Q: The target, a MarR-type helix-turn-helix protein from Gammaproteobacteria, is: MSHFDLTVSQFDVLTGIESLGDKATPKEVAKRLLVTKGNITSVTRRLLERGLIHQKSHALDKRSIILELTDSGKSLLANAKLAAKQFVAQQLAPFSQSDVDLVGNLMQQMRSHLNSKDFDFAVQGIVSQHTSEQMNLSSMDTPQ
The starting design, a 76-residue minibinder, is: SLLKEIASELKEAVDEAERLNIDPEIVSIGNRLVAAYERLANGLSDDSGVVSEEQIDEVAFGGMEAIARIERLVAQ

Backbone model:
Amino acid sequence: MSHFDLTVSQFDVLTGIESLGDKATPKEVAKRLLVTKGNITSVTRRLLERGLIHQKSHALDKRSIILELTDSGKSLLANAKLAAKQFVAQQLAPFSQSDVDLVGNLMQQMRSHLNSKDFDFAVQGIVSQHTSEQMNLSSMDTPQ
Amino acid sequence: SLLKEIASELKEAVDEAERLNIDPEIVSIGNRLVAAYERLANGLSDDSGVVSEEQIDEVAFGGMEAIARIERLVAQ
């Protein structure tokens, strides 16, 4: 990611904001990324400083904020996604089918395991964190 | 290369989880992932096949997702 001056965490946060659209509160971004402490605060601040995102008031709750990609943020993310895909495709051209399949299987196992750990830890962390009431994460107990 | 970068960052995150002894499953799966990324990056495999767009996405973006999630977990 050094070609785009983005850390992996910055890339994930931008992707999460893009995916959530009008629901992209810091709480919902953190939930989508399965983070428990809202470490996205420092990542979000850096992205704001770089002009890649901006904040606006939530339509239904003015105490909440919505994160949005700026035009620069949208362009950078789109270019970074395309470049990353092209780099990987080029490196997989002389490839082992078995190694690619193994990555897929292991990634599924890792994702499943992290989902169980991050969900439990996020619930415990939110209860102990003195977070504001408007950041209530009651939806974290839904169908998962 | 991006594959080597993913492998290196994943290994750093997994090594930190190992030092903290918080989750041997992360360490077990993570080390196997690092080895698989290293093999892909070096082009040492001897079988051929067709790589789907979904597999490319999983290798590129799935790897970055795993790194970020492990890093945040161990930073708590």
Where do they meet?

A: Mainly along the target's helices from K81 to N115, where hydrophobic residues such as V88, V103 and M110 lie among charged ones. Binder helices 2, 3 and 4 supply most contacts. All structures and binding outcomes here come from prediction, with none measured.

Q: Does the binder mutation L33E strengthen binding?

A: No, predicted binding gets far weaker. Binder L33, in helix 2, nestles against target V103, L106, M107 and M110. The mutant cannot be placed reliably, probably because burying a carboxylate among nonpolar side chains is costly.

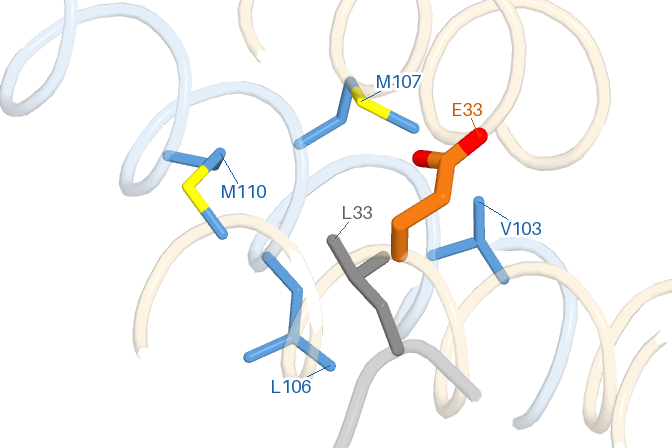
L33E is overlaid on the earlier pose by target V103, L106, M107 and M110, with the old side chain gray, the new orange and target residues blue. The close-ups each come from a single predicted structure, whose polar contacts are dashed; the text goes by what most predictions agree on, which may be fewer bonds.

Q: How does R72S look for binding?

A: Unremarkable, with predicted binding essentially unchanged. This helix 4 arginine rests on target V35, which serine only grazes, so that contact seems to contribute little. The starting design remains the running best.

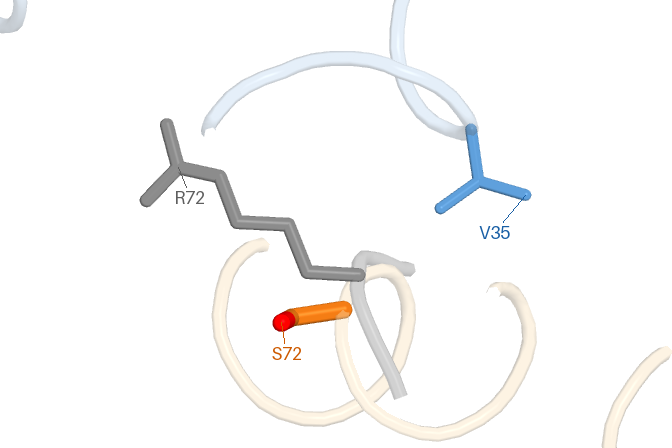
R72S is shown by target V35, with the old binder overlaid on the new pose.

Q: Does the binder bind better with L2P/A68R?

A: Yes, better in the prediction. Near the N-terminus, L2 touches target A84, F87 and V88, whereas proline meets F87 and Q91. In helix 4, A68 just brushes target V8 and D12, while arginine reaches D12 for a salt bridge. That charge pairing plausibly helps, but neither mutation can be credited alone. Both enter the running best.

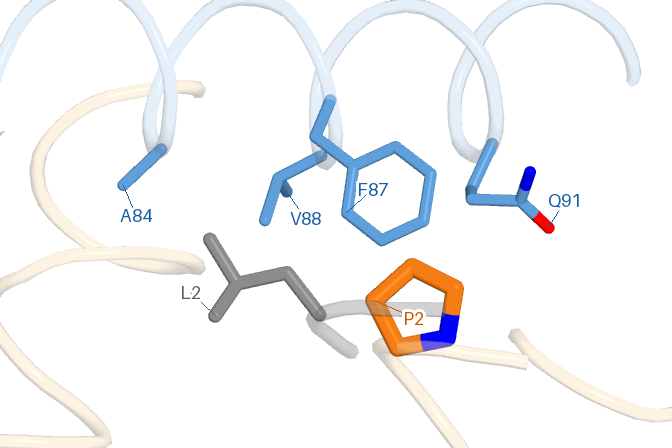
L2P is shown with target A84, F87, V88 and Q91.

Q: I need a binder at least as good as the running best. Does adding L33E to it clear that bar?

A: No, it is predicted to fall far short here too. The leucine still sits in the same hydrophobic patch, and glutamate again leaves no dependable pose.

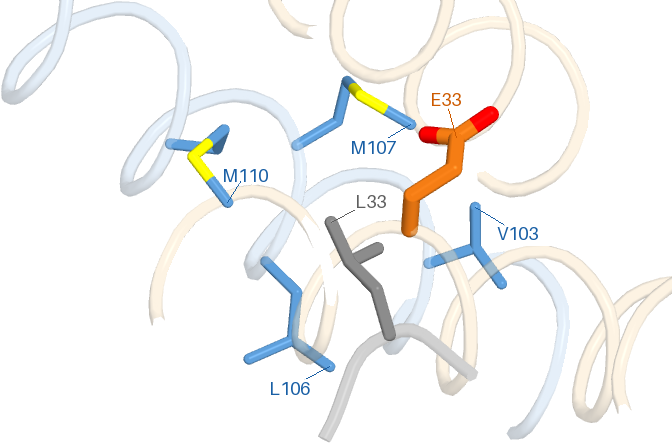
L33E is overlaid on the earlier pose beside target V103, L106, M107 and M110.

Q: Does L40F strengthen binding?

A: No, predicted binding gets weaker. In helix 2, L40 fits among target L92, F95, D99, V100 and V103. The mutant's placement is uncertain, suggesting that a rigid aromatic ring is too bulky for this pocket.

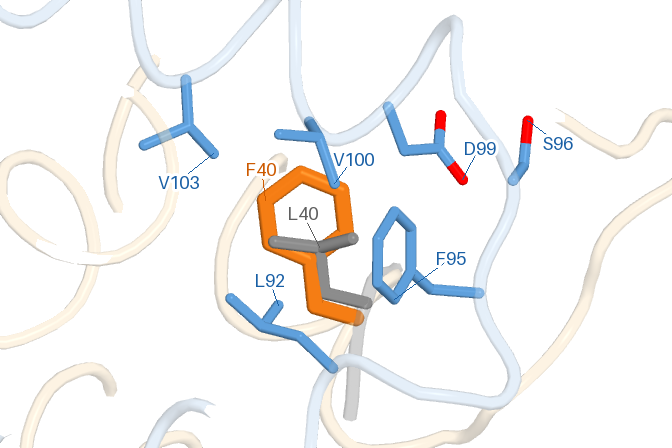
L40F is overlaid on the earlier pose among target L92, F95, D99, V100 and V103.

Q: How does I56V look?

A: Neutral, with predicted binding about the same. In helix 3, I56 contacts target K85, A89 and L92; valine keeps these and adds V88. A slightly smaller hydrophobic residue apparently serves equally well. The running best keeps isoleucine.

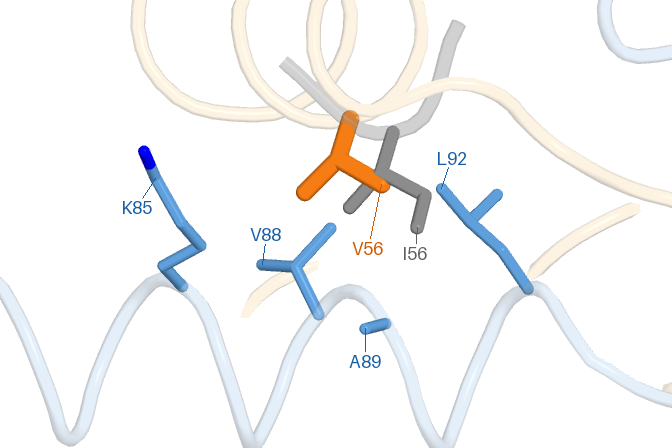
I56V is shown with target K85, V88, A89 and L92.

Q: Is binding better with Y37L?

A: Yes, the prediction is far better. The helix 2 tyrosine touches target V103 and M107, while leucine touches only V103. Elsewhere, binder I22, I26 and A36 gain contacts with target I126, F119 and V103, respectively, although binder P2 and L3 lose contacts. Removing the ring may let helix 2 settle more favorably. Y37L joins the running best.

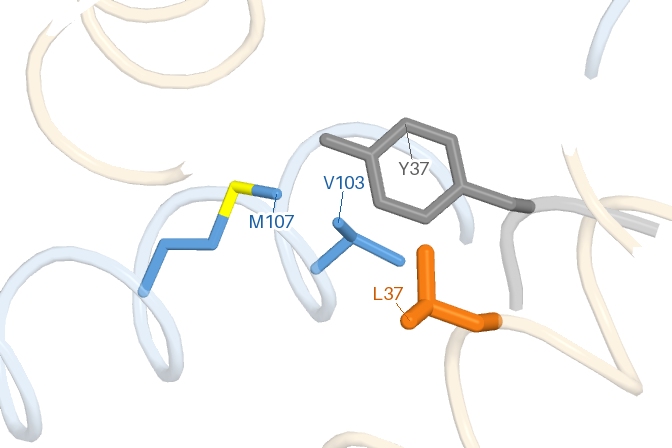
Y37L is shown with target V103 and M107.

Q: Does the L73Q mutant at least match the running best?

A: No, it falls well short in the prediction. In helix 4, L73 lies against target L34 and F119. Glutamine loses F119 and scarcely reaches L34, so a polar amide seems a poor partner for these nonpolar residues.

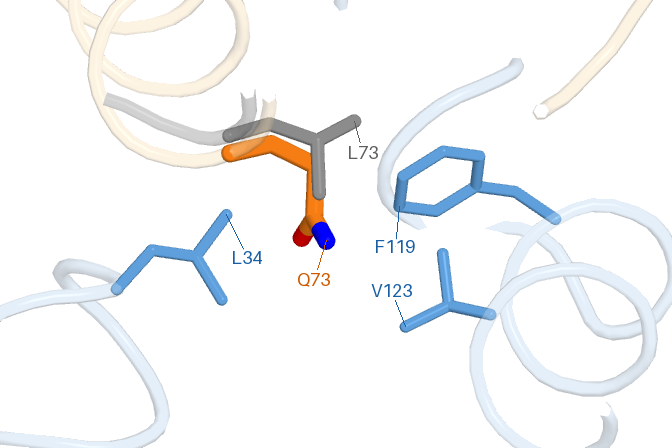
L73Q is shown with target L34, F119 and V123.

Q: Does L37V strengthen binding?

A: No, predicted binding gets much weaker. Valine still touches target V103, so that contact doesn't explain it. Binder S45 and Q55 lose hydrogen bonds to target D99 and D101, respectively. Perhaps leucine suits this spot where tyrosine is too large and valine too short or less comfortable in a helix.

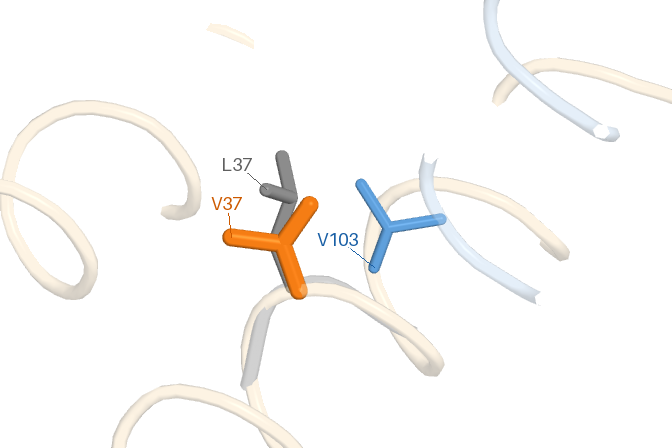
L37V is shown beside target V103.

Q: How does I56E look for binding?

A: Poor; predicted binding deteriorates sharply. I56 rests on target K85 and A89, and with glutamate no trustworthy pose emerges despite the nearby lysine. Since valine is tolerated, this position probably needs nonpolar packing more than another charge.

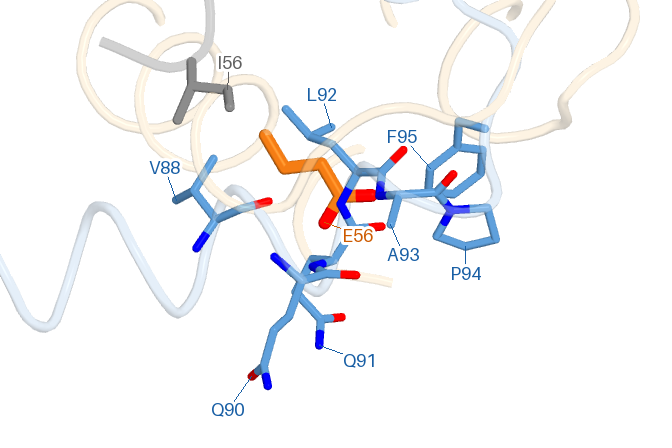
I56E is overlaid on the earlier pose near target V88, Q91, L92 and F95.

Q: Does the binder bind better with F61Q?

A: No, it is predicted to be much worse. F61, in the loop after helix 3, contacts target F11, K81, A84 and K85. Glutamine makes no lasting contact and the binder shifts, suggesting that the ring helps anchor it.

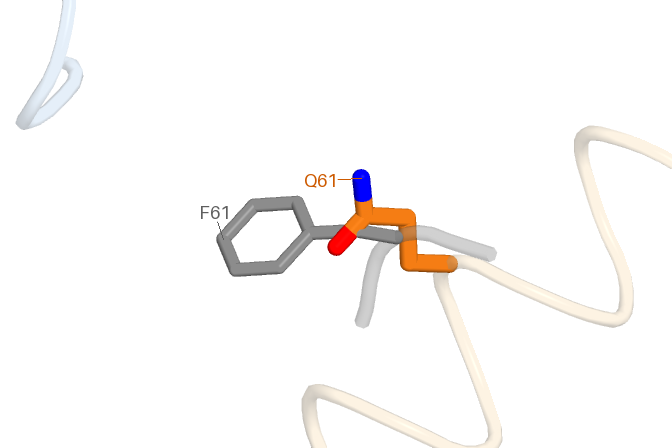
F61Q is shown with the old binder overlaid on the new pose and no target residue close enough to draw.

Q: Is the G63S mutant at least as good as the running best?

A: No, its predicted binding is far below that. G63, in helix 4, only skims target M107, and serine leaves the pose uncertain. So light a contact explains little; there may be no room for a side chain, or the backbone may need glycine's flexibility.

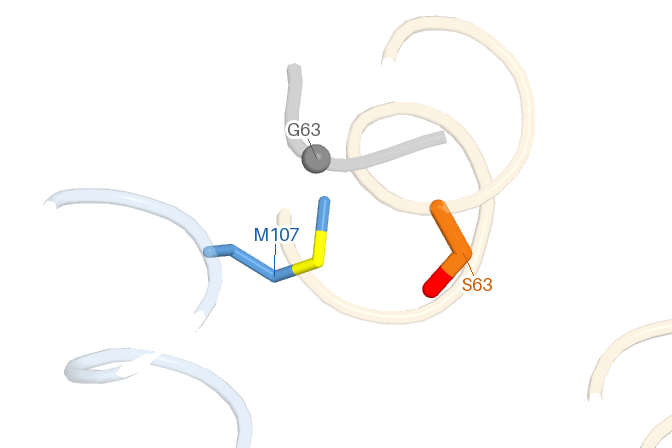
G63S is shown beside target M107.

Q: Does L73R strengthen binding?

A: No, predicted binding weakens greatly. Arginine replaces the leucine that meets target L34 and F119, and no reliable arrangement results. Together with glutamine, this points to a need for hydrophobic character here.

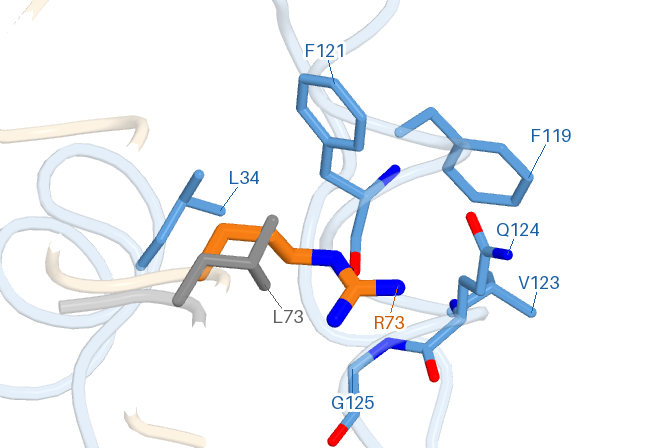
L73R is shown near target L34, F119, F121 and V123.

Q: How does D47M look?

A: Poor, with a large predicted loss. D47, in the loop between helices 2 and 3, hydrogen-bonds to target S96 and S98, including the S98 backbone. Methionine cannot replace those carboxylate bonds, which likely explains why the mutant has no clear pose.

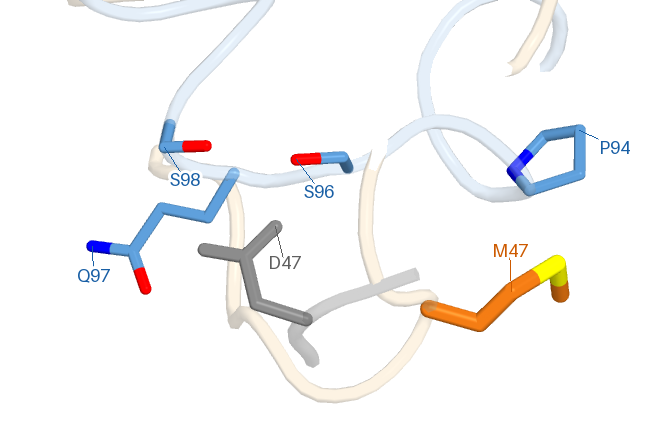
D47M is overlaid on the earlier pose by target P94, S96, Q97 and S98.

Q: Is binding better with R69I?

A: No, far worse by prediction. From helix 4, R69 hydrogen-bonds to target N115 and the backbones of target R32 and L114, and leans on target L33 and L114. The mutant's pose is unresolved, probably because isoleucine lacks both the reach and the hydrogen-bond donors.

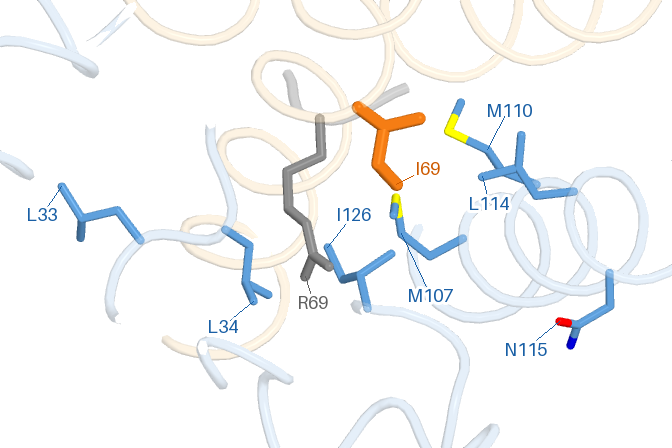
R69I is shown near target L33, L34, L114 and N115.

Q: Does E25R/E53K hold up against the running best?

A: No, it is predicted to fall far short. Position 25, in helix 2, touches target H113 either way. In helix 3, E53 forms a salt bridge with target K85, whereas lysine has no stable contact. Charge repulsion there is a reasonable suspect, but the two effects cannot be separated.

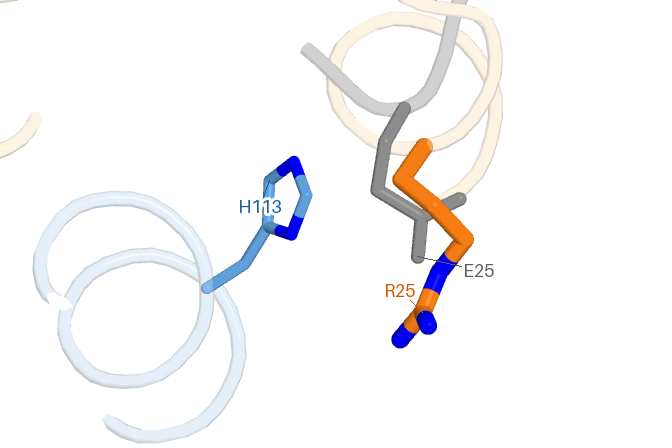
E25R is shown beside target H113.

Q: Does D57G strengthen binding?

A: No, predicted binding gets far weaker. D57 also pairs with target K85. Glycine gives up that salt bridge and the binder moves, losing contacts with target I126 and F119. Glycine may also loosen helix 3.

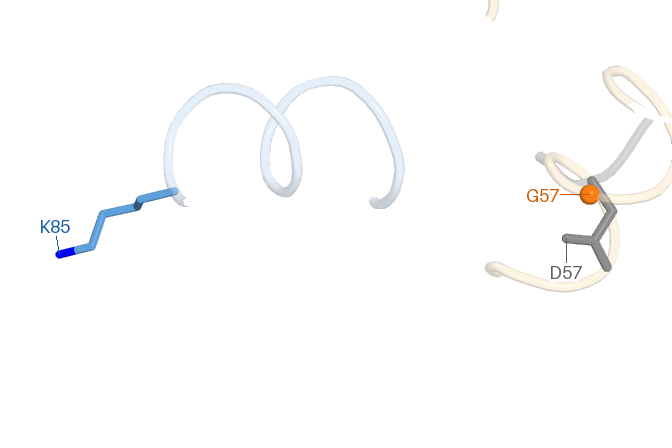
D57G is shown beside target K85.

Q: How does Q55N look for binding?

A: Promising: predicted binding improves. In helix 3, Q55 hydrogen-bonds to target D101, its backbone and N105, and touches G104. Asparagine keeps the D101 bonds, bonds to the N105 backbone and lies against all three residues. The shorter amide seems to fit more snugly. Q55N joins the running best.

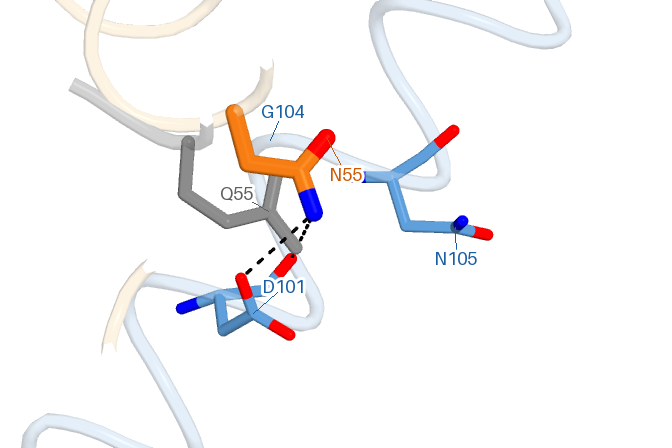
Q55N is shown with target D101, G104 and N105.

Q: Does the binder bind better with L44M/V51M?

A: No, the prediction is worse. Both lie in the loop between helices 2 and 3. Position 44 trades a glancing contact with target P94 for one with S96. V51 touches target Q97, V100 and D101, and methionine loses D101. The longer side chain may fit less neatly, but either mutation could be responsible.

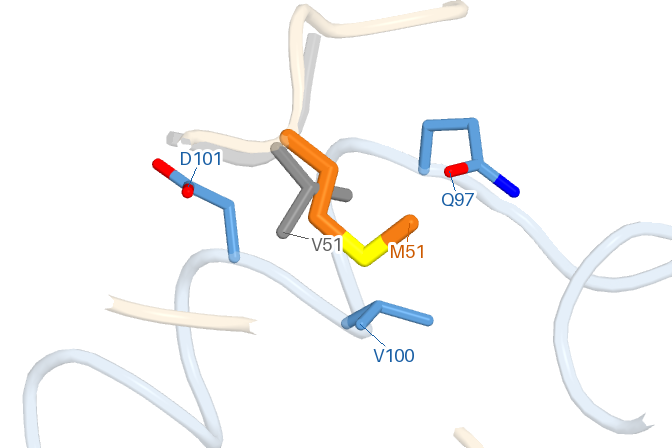
V51M is shown with target Q97, V100 and D101.

Q: Which design is best overall?

A: The one carrying L2P/Y37L/Q55N/A68R, which has a confidently modelled interface and far better predicted binding than the start.
Its sequence is: SPLKEIASELKEAVDEAERLNIDPEIVSIGNRLVAALERLANGLSDDSGVVSEENIDEVAFGGMEAIRRIERLVAQ

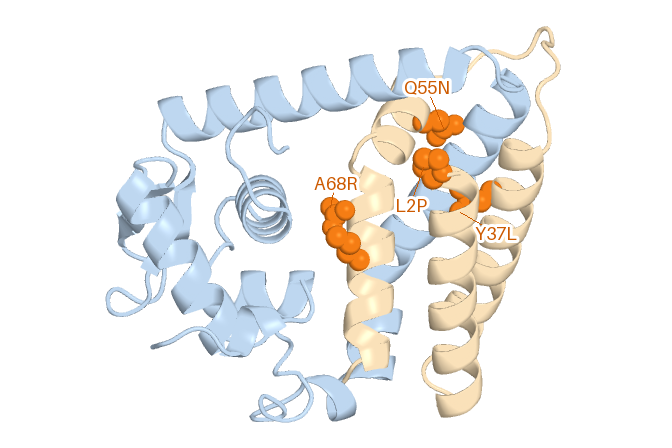
The final complex shows the target in pale blue and the binder in pale orange, with side chains that differ from the start as orange spheres.

Q: What does this target want from a binder?

A: The predictions favor a closely fitted hydrophobic core: binder leucines at 33, 37 and 40 around target V103, isoleucine or valine at 56, F61 against target F11 and K81, and L73 against target F119.

Around that core, they favor specific polar partners: binder D47 for target S96 and S98, N55 for target D101 and N105, and R69 for target N115 and nearby backbone. Target K85 appears to want acidic partners, with clearer evidence for binder D57 than E53. Binder R68 pairs with target D12, though its benefit is seen only alongside P2. Position 72 tolerates serine in the starting design.

The predictions argue against charged or polar replacements in the core, aromatic rings at 37 or 40, valine at 37, serine in place of G63, and nonpolar replacements for D47 or R69.